Side-chain swaps in a nanobody against an SprT-like protein

Our target is an SprT-like domain-containing protein from Oceanospirillales: MEQDINRRIHQLIRKASHYYDIPFPPPVILMDLLGSDAGQALPGKNRLRFNPALYRQNPTHFVHHIVAHEVAHLIAAKVYGHRIKPHGKEWQAVMALFQVPPERCHSYDIRHAGRHHFIYGCDCPEREIPLTAIRHNRIQHGVKYHCRHCGSVLTFRFDARNPR

Our starting binder is a nanobody, numbered sequentially rather than by an antibody scheme: QVQLVESGGGLVQPGRSLRLSCAASGYTVRLYVQAWYRQAPGKQRELVASIFPLGRTKYADSVKGRFTISRDNGKNTVYLQMNSLKPEDTAVYYCNVLDLDYWGQGTQVTVSS

Predicted starting complex, target first:
Amino acid sequence: MEQDINRRIHQLIRKASHYYDIPFPPPVILMDLLGSDAGQALPGKNRLRFNPALYRQNPTHFVHHIVAHEVAHLIAAKVYGHRIKPHGKEWQAVMALFQVPPERCHSYDIRHAGRHHFIYGCDCPEREIPLTAIRHNRIQHGVKYHCRHCGSVLTFRFDARNPR
Amino acid sequence: QVQLVESGGGLVQPGRSLRLSCAASGYTVRLYVQAWYRQAPGKQRELVASIFPLGRTKYADSVKGRFTISRDNGKNTVYLQMNSLKPEDTAVYYCNVLDLDYWGQGTQVTVSS
């Protein structure tokens, strides 16, 4: 369970270390969050906390999006200092380095899993676009939707209720 | 929306200098890798110079010592100072922001006697 989270963290830290040319120590990882919060970064302690119940709901999306979101907080704070806005332009730049969209990770996995569970993609690396059953059914009947960022047609990846 | 607008190209004699500018909007230049690429007729586009968020720079061997990439964060602008220009530097020069994958339209540099 935690091996894929740990592997993702090390991958992201290695990418950031090369990009910024500074070392980032491996964080302490705790699987102790409860309730509706998927993850929490504590930059001052170099610590990440994750919600195991939410991880189990969609491990693939959690590892790619929630883990990157929290690692980006640690990276942004070390590079730019602790007085930056948590989801400001500095954090957004680290998310771009990780090729993870900053807007969509939070709203899909935590709040809307029961309504927006058909996961689509485009030509953007690692981008996931959650759609409702209504839009998913329209696509299955020939409707094409396009990514606003790269212009490619959205293609189905997986149902978040049945991860692979 | 991201826009990159190159300027400063032209026709110059060998040994002269040019300064290219890339005015960026829609993002903060300081936070991303900025690069200059060039493409000569019949050749593949090649990386010329890049500048990283913390100020590290990299150059192609063919321009090292002659070209300098810089930025002005207050003007949100990236520069390429090109000194001791050679006919081999003739190309269209493109500004690029790596992790956002946006490109300018290019500016022509022609070095000819």
């Amino acid at each position: 369970m935690e091996q894929d989270i740990n592997r993702r963290i090390h991958q992201l830290i290695r990418k950031a270390s090369h990009y910024y040319d500074i070392p980032f120590p491996p964080p302490v990882i705790l699987m102790d969050l409860l309730g509706s919060d998927a993850g929490q970064a504590l930059p001052g302690k170099n610590r990440l906390r994750f919600n195991p119940a939410l991880y189990r709901q969609n491990p693939t999306h959690f590892v790619h999006h929630i883990v990157a979101h929290e690692v980006a907080h640690l990276i942004a704070a070390k590079v730019y200092g602790h007085r930056i806005k948590p989801h400001g332009k500095e954090w957004q730049a680290v998310m771009a380095l990780f090729q993870v969209p900053p807007e969509r990770c939070h709203s899909y996995d935590i709040r809307h899993a029961g309504r927006h569970h058909f996961i689509y993609g485009c030509d953007c690396p690692e981008r996931e676009i959650p759609l409702t059953a209504i839009r998913h059914n329209r696509i299955q009947h020939g409707v094409k939707y396009h990514c606003r960022h790269c212009g490619s047609v959205l293609t189905f990846r997986f149902d978040a209720r049945n991860p692979r | 929306q991201v826009q990159l607008v190159e300027s400063g190209g032209g026709l110059v004699q060998p040994g002269r200098s040019l300064r290219l500018s890339c005015a960026a909007s829609g993002y903060t230049v300081r936070l991303y890798v900025q690069a200059w690429y060039r493409q000569a007729p019949g050749k593949q586009r090649e990386l010329v110079a890049s500048i990283f968020p913390l100020g590290r720079t990299k150059y192609a061997d063919s321009v090292k010592g002659r070209f300098t990439i810089s930025r002005d964060n207050g003007k949100n602008t990236v520069y390429l100072q090109m000194n001791s220009l050679k006919p081999e530097d003739t190309a269209v020069y493109y500004c690029n922001v790596l992790d956002l994958d946006y490109w300018g339209q290019g500016t022509q540099v022609t070095v000819s006697s």

Every structure and outcome here is a computational prediction, and none has been confirmed by experiment.

We begin with T28E/Q34H, in the binder's CDR1. Thr28 only grazes target Lys89, and Gln34 makes no lasting contact. Predicted affinity following these swaps turns out higher, so this mutant becomes our baseline, the design we build on until another beats it. Glu28 lies against Lys89 and forms a salt bridge, while His34 stays out of contact. Binder Arg30, formerly near the like charge of Lys89, now pairs with target Glu90, and binder Leu31 gains a backbone hydrogen bond to target Tyr80. Better charge matching is the likely reason, though neither swap is tested alone.

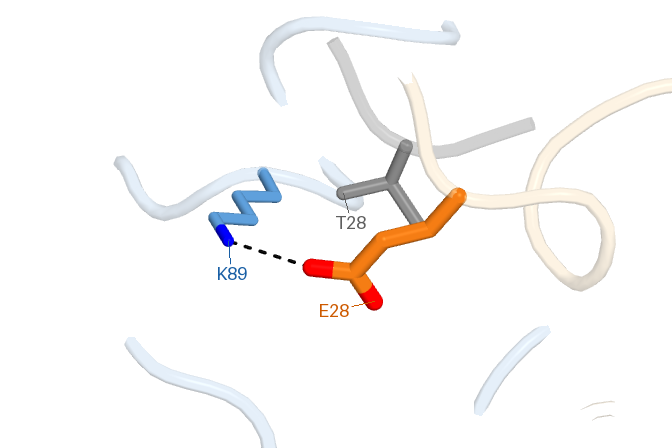
T28E beside target Lys89, with the old side chain gray, the new one orange and the target blue. These views use one predicted model apiece and draw its polar contacts as dashes; the discussion ignores those that don't recur across predictions.

R30A removes the binder arginine that pairs with target Glu90. Against the baseline, the advantage in predicted binding goes to the baseline, by a wide margin. Ala30 merely brushes target Tyr80. A methyl group has neither the reach nor the charge to engage a glutamate, which suggests that this salt bridge matters a great deal.

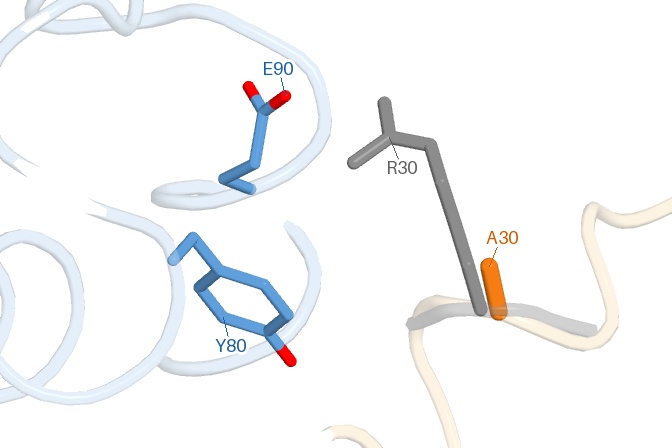
R30A with target Tyr80 and Glu90.

F52W/L54W takes us to CDR2, where Phe52 rests on target Tyr19, Tyr20 and Asp21, and Leu54 on target Ile22 and Val79. Compared with the baseline, this mutant shows a loss of predicted affinity. Both tryptophans hydrogen-bond to the target's backbone, but their packing no longer includes Tyr19 or Val79. The larger rings may fit this surface poorly despite the new bonds.

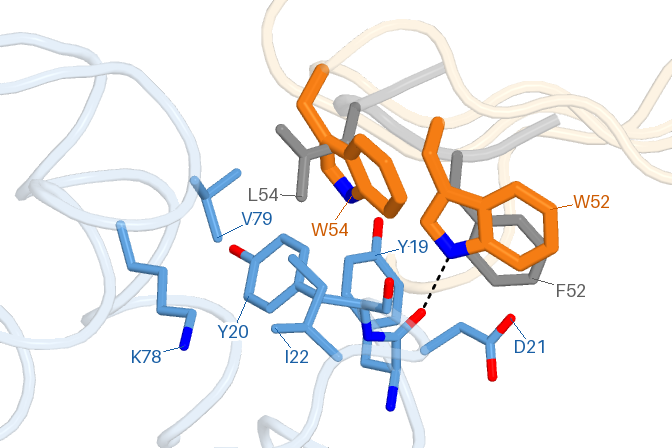
F52W/L54W with target Tyr19, Tyr20, Asp21, Ile22 and Val79.

L54I/R56K changes the same leucine along with binder Arg56, which leans on target Asp21 and forms a salt bridge with it. In the prediction, this looks like neither a better nor a worse binder, so the baseline stays. Lys56 keeps the bridge, while Ile54 only skims target Ile22 and Val79. Preserving charge and hydrophobic character seems to be enough here.

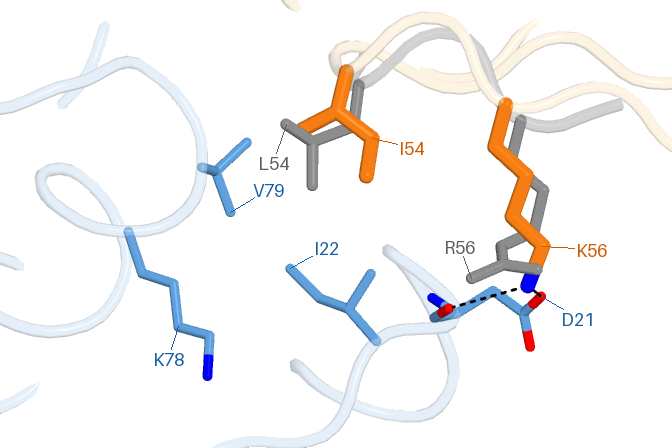
L54I/R56K with target Asp21, Ile22 and Val79.

Now consider P53A/D99E. Pro53, in CDR2, touches target Tyr20. Asp99, in CDR3, sits against target Tyr19 and Leu97 and hydrogen-bonds to the latter's backbone. Computed affinity turns out lower. The binder shifts, with Ala53 meeting Tyr19 and Glu99 hydrogen-bonding to it, and the backbone bonds from binder Leu31 and Val33 to the target disappear. Losing those anchors may be the cost, but we cannot tell which swap is responsible.

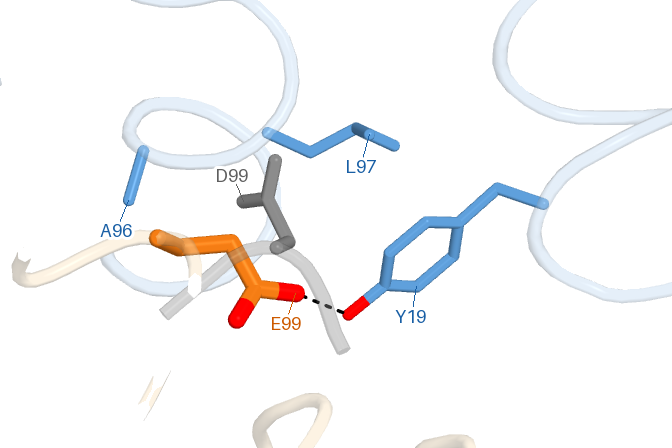
D99E with target Tyr19, Ala96 and Leu97.

Y32F/P53V alters CDR1's Tyr32, which covers target Ala93, and again the proline beside target Tyr20. In predicted binding, the advantage goes to the mutant, and we carry both swaps forward. Phe32 still covers Ala93, while Val53 reaches target Val79 and Tyr80 as well as Tyr20. The branched valine plausibly fills this hydrophobic patch more fully than proline does.

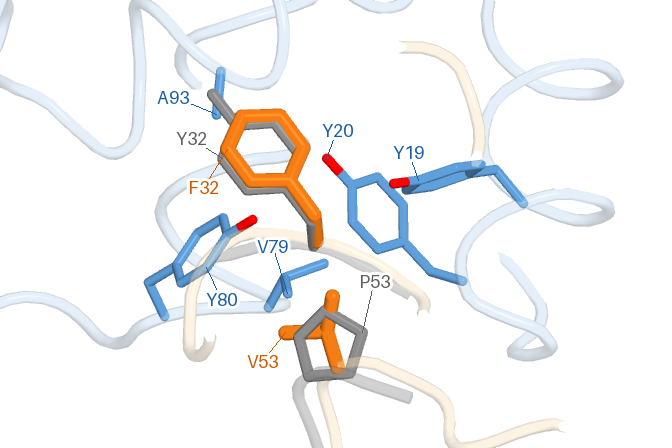
Y32F/P53V with target Tyr20, Val79, Tyr80 and Ala93.

R30K/F32Y shortens the binder's partner for target Glu90 and returns a hydroxyl to the ring over target Ala93. Relative to the baseline, this binder shows a drop in modelled affinity. Tyr32 keeps its contact, but Lys30 makes no salt bridge, and binder Leu31 also leaves Glu90. Positive charge alone may be insufficient at position 30, although the tyrosine could share the blame.

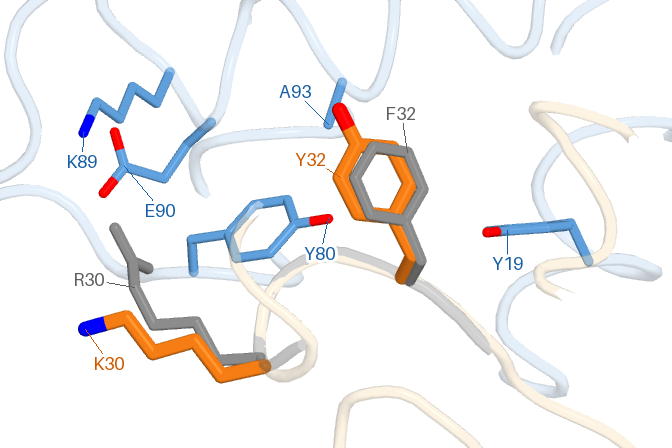
R30K/F32Y with target Tyr80, Glu90 and Ala93.

D99A trims the CDR3 aspartate that lies against target Tyr19 and Leu97 and bonds to the backbone there. This mutant is predicted to be a better binder, and it becomes the baseline. Ala99 gives up the hydrogen bond but still touches both residues. Stripping water from a carboxylate is costly, so a small nonpolar group probably suits these neighbours better.

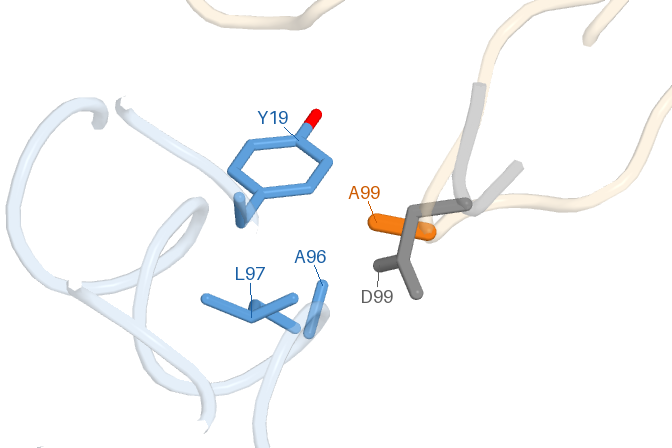
D99A with target Tyr19, Ala96 and Leu97.

Next comes V33E/F52L. Binder Val33 holds target Tyr19 through packing and a backbone hydrogen bond, and Phe52 spans target Tyr19 through Asp21. Expected affinity turns out about the same, and we keep neither swap. Glu33 preserves both contacts, while Leu52 touches only Asp21, and a few contacts elsewhere drop away. Position 33 may tolerate the change because its hydrogen bond comes from the main chain.

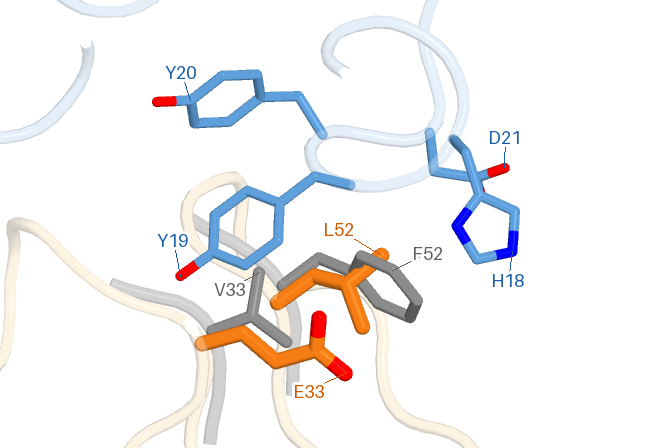
V33E/F52L with target Tyr19, Tyr20 and Asp21.

V33H/F52W revisits those two binder positions around target Tyr19. Here the advantage in computed binding lies with the baseline. His33 keeps the valine's contacts, and Trp52 bonds to the backbone of Tyr19. The contacts lost elsewhere match those in the previous mutant, so they do not explain the difference. Bulk is a suspect, since both mutants with Trp52 fall behind.

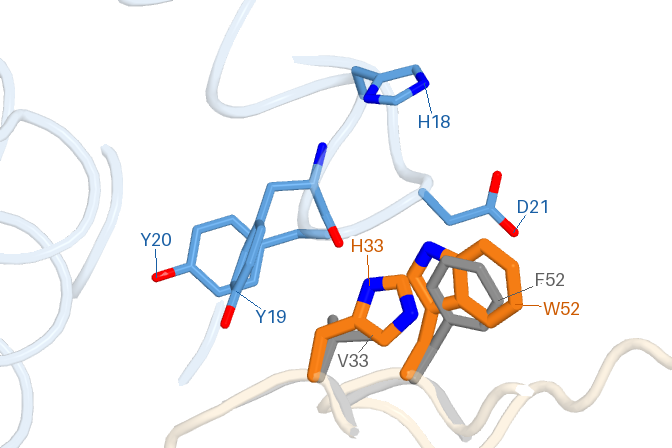
V33H/F52W with target Tyr19, Tyr20 and Asp21, the old binder laid onto the new pose.

F32M/R56L replaces the binder's ring over target Ala93 and its arginine paired with target Asp21. Compared with the baseline, this mutant shows a large loss of predicted affinity. It cannot be placed reliably on the target, so we have no new contacts to read. Removing an aromatic contact and a salt bridge together may be too much.

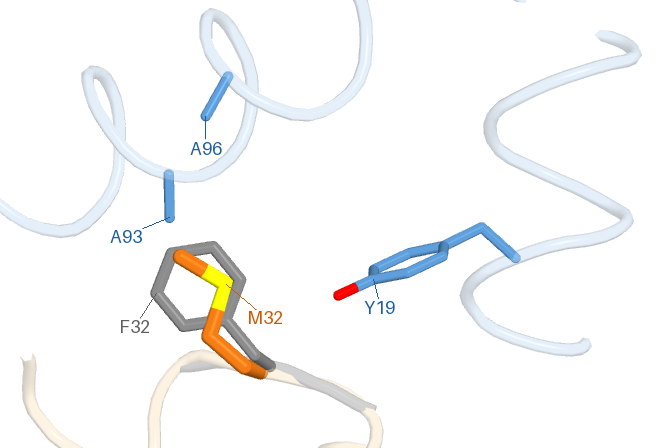
F32M with target Tyr19, Ala93 and Ala96.

V53P puts proline back where the binder's valine touches target Tyr20, Val79 and Tyr80. As modelled, this looks like a worse binder than the baseline. Pro53 reaches only Tyr20. Because this swap stands alone, it supports the idea that valine's broader packing helps in its own right.

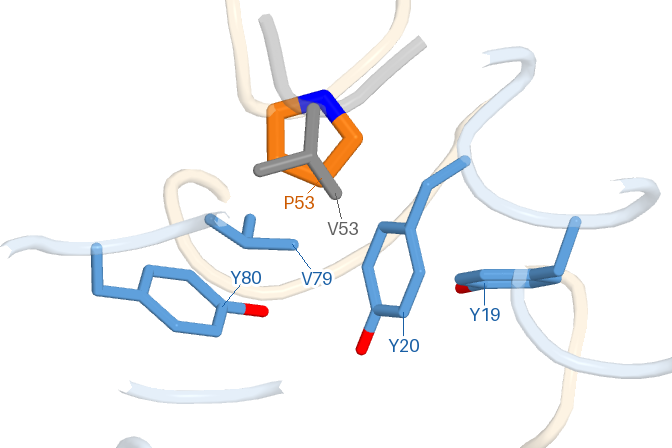
V53P with target Tyr20, Val79 and Tyr80.

F32Y/V53P combines that reversal with a tyrosine in place of the phenylalanine on target Ala93. Predicted affinity turns out far lower than the baseline's. Pro53 again meets only target Tyr20, and Tyr32 stays on Ala93, but the binder shifts and its Leu98 loses a backbone hydrogen bond to target Tyr19. The drop exceeds that for proline alone, suggesting that the hydroxyl is unwelcome at this nonpolar spot.

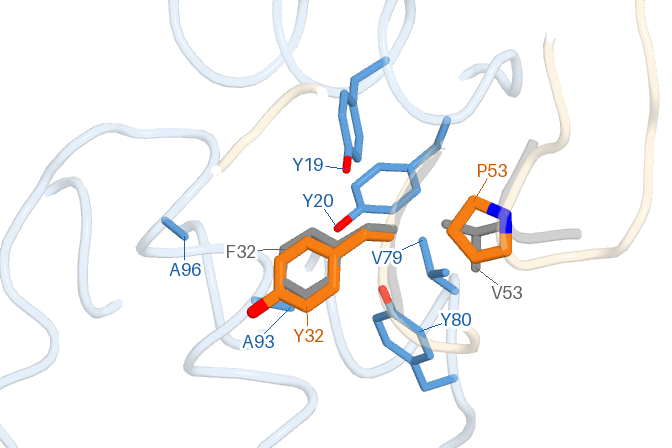
F32Y/V53P with target Tyr19, Tyr20, Val79, Tyr80 and Ala93.

F52V shrinks the binder side chain lying across target Tyr19, Tyr20 and Asp21. In predicted binding it ties with the baseline, which we retain. Val52 touches only Asp21, so the ring's contacts with the two tyrosines appear to add little.

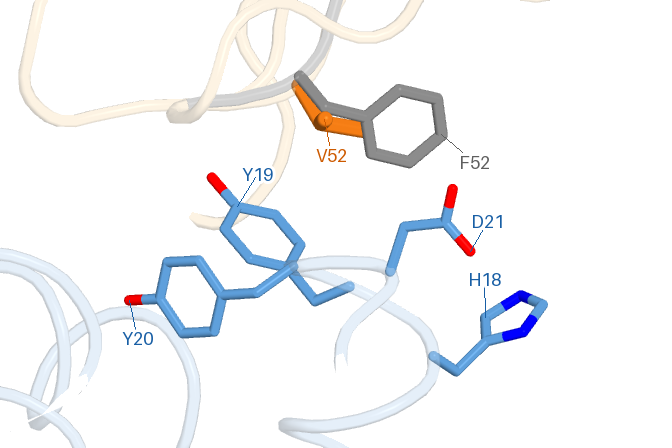
F52V with target Tyr19, Tyr20 and Asp21.

L31K/L54T makes two binder leucines polar. Leu31 nestles among target Tyr80, Lys89 and Glu90, and Leu54 against target Ile22 and Val79. This mutant shows a steep fall in computed affinity from the baseline, and no dependable bound arrangement emerges. A lysine might repel Lys89, and threonine offers less hydrophobic surface, but we cannot separate the effects.

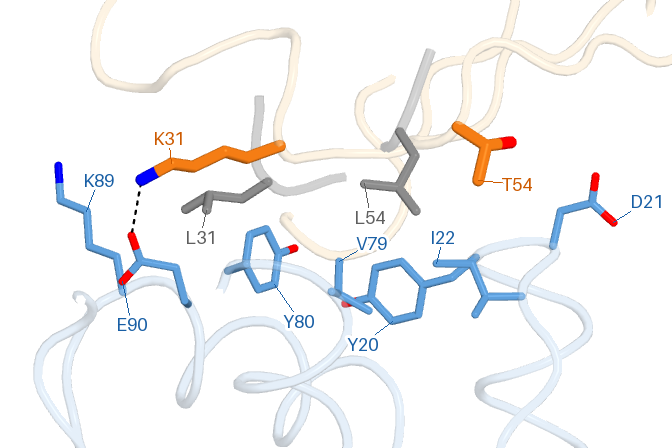
L31K/L54T with target Ile22, Val79, Tyr80, Lys89 and Glu90.

F32L exchanges the binder's ring on target Ala93 for a branched aliphatic chain. In the prediction, it looks like a much worse binder than the baseline. Leu32 makes only glancing contact with target Tyr19 and Ala93, and binder Leu98 loses its backbone bond to Tyr19. Covering a residue as small as alanine seems to take a broad, flat side chain.

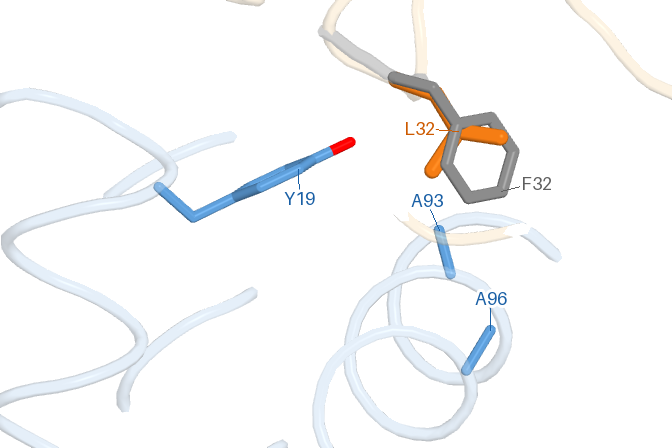
F32L with target Tyr19, Ala93 and Ala96.

F52L, now on its own, replaces the binder's ring along target Tyr19, Tyr20 and Asp21. Modelled affinity turns out essentially unchanged, and the baseline stands. Leu52 keeps only Asp21, binder Val53 leaves target Val79, and binder Lys58 loses a salt bridge to Asp21. Evidently some contacts can go at little cost, perhaps here because binder Arg56 still pairs with that aspartate.

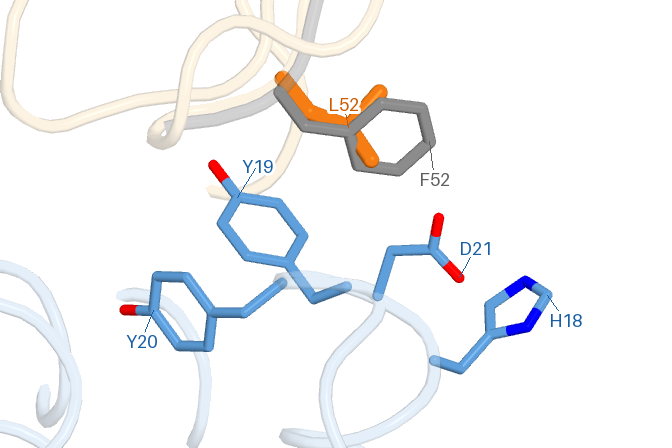
F52L with target Tyr19, Tyr20 and Asp21.

L31V/K58F shortens the binder leucine among target Tyr80, Lys89 and Glu90, and replaces the CDR2 lysine paired with target Asp21. The advantage in predicted binding goes heavily to the baseline. Val31 keeps the backbone bond to Tyr80 but trades Lys89 for target Ala93, and Phe58 finds no stable partner. Since the Lys58 bridge has vanished harmlessly before, position 31 is the likelier cause, though the phenylalanine may also contribute.

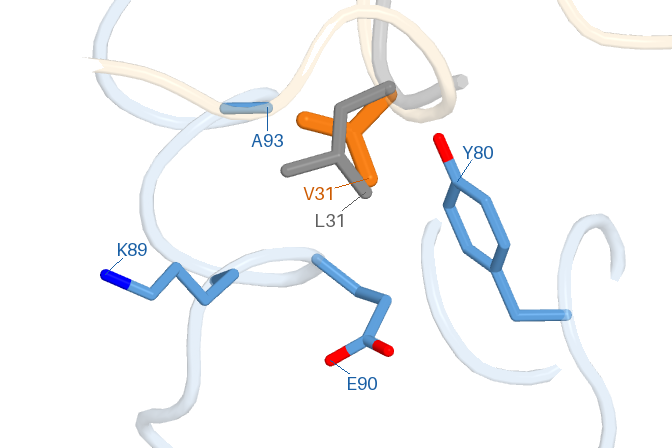
L31V with target Tyr80, Lys89, Glu90 and Ala93.

Our best design overall carries T28E/Y32F/Q34H/P53V/D99A and is predicted, with a confidently modelled interface, to bind far better than the start: QVQLVESGGGLVQPGRSLRLSCAASGYEVRLFVHAWYRQAPGKQRELVASIFVLGRTKYADSVKGRFTISRDNGKNTVYLQMNSLKPEDTAVYYCNVLALDYWGQGTQVTVSS

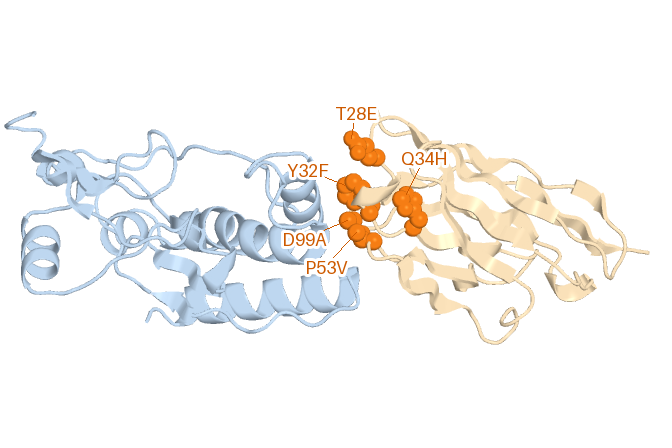
The final complex, with the target pale blue, the binder pale orange and the changed side chains as orange spheres.

So what does this target want? The predictions favor complementary charges: binder Glu28 and Arg30 facing target Lys89 and Glu90, and a positive residue at binder position 56 facing target Asp21. They also favor closely fitted nonpolar side chains on the binder: Leu31 against target Tyr80, Phe32 over target Ala93, Val53 among target Tyr20, Val79 and Tyr80, leucine or isoleucine at 54, and Ala99 beside target Tyr19 and Leu97. Backbone hydrogen bonds from binder residues 31, 33 and 98 complete the interface, while position 52 accepts phenylalanine, leucine or valine.

They argue against giving up Arg30, replacing Phe32, or using proline at 53 or an acid at 99. On the weaker evidence of paired swaps, they also discourage changing Leu31 or crowding CDR2 with tryptophans, even when those add hydrogen bonds.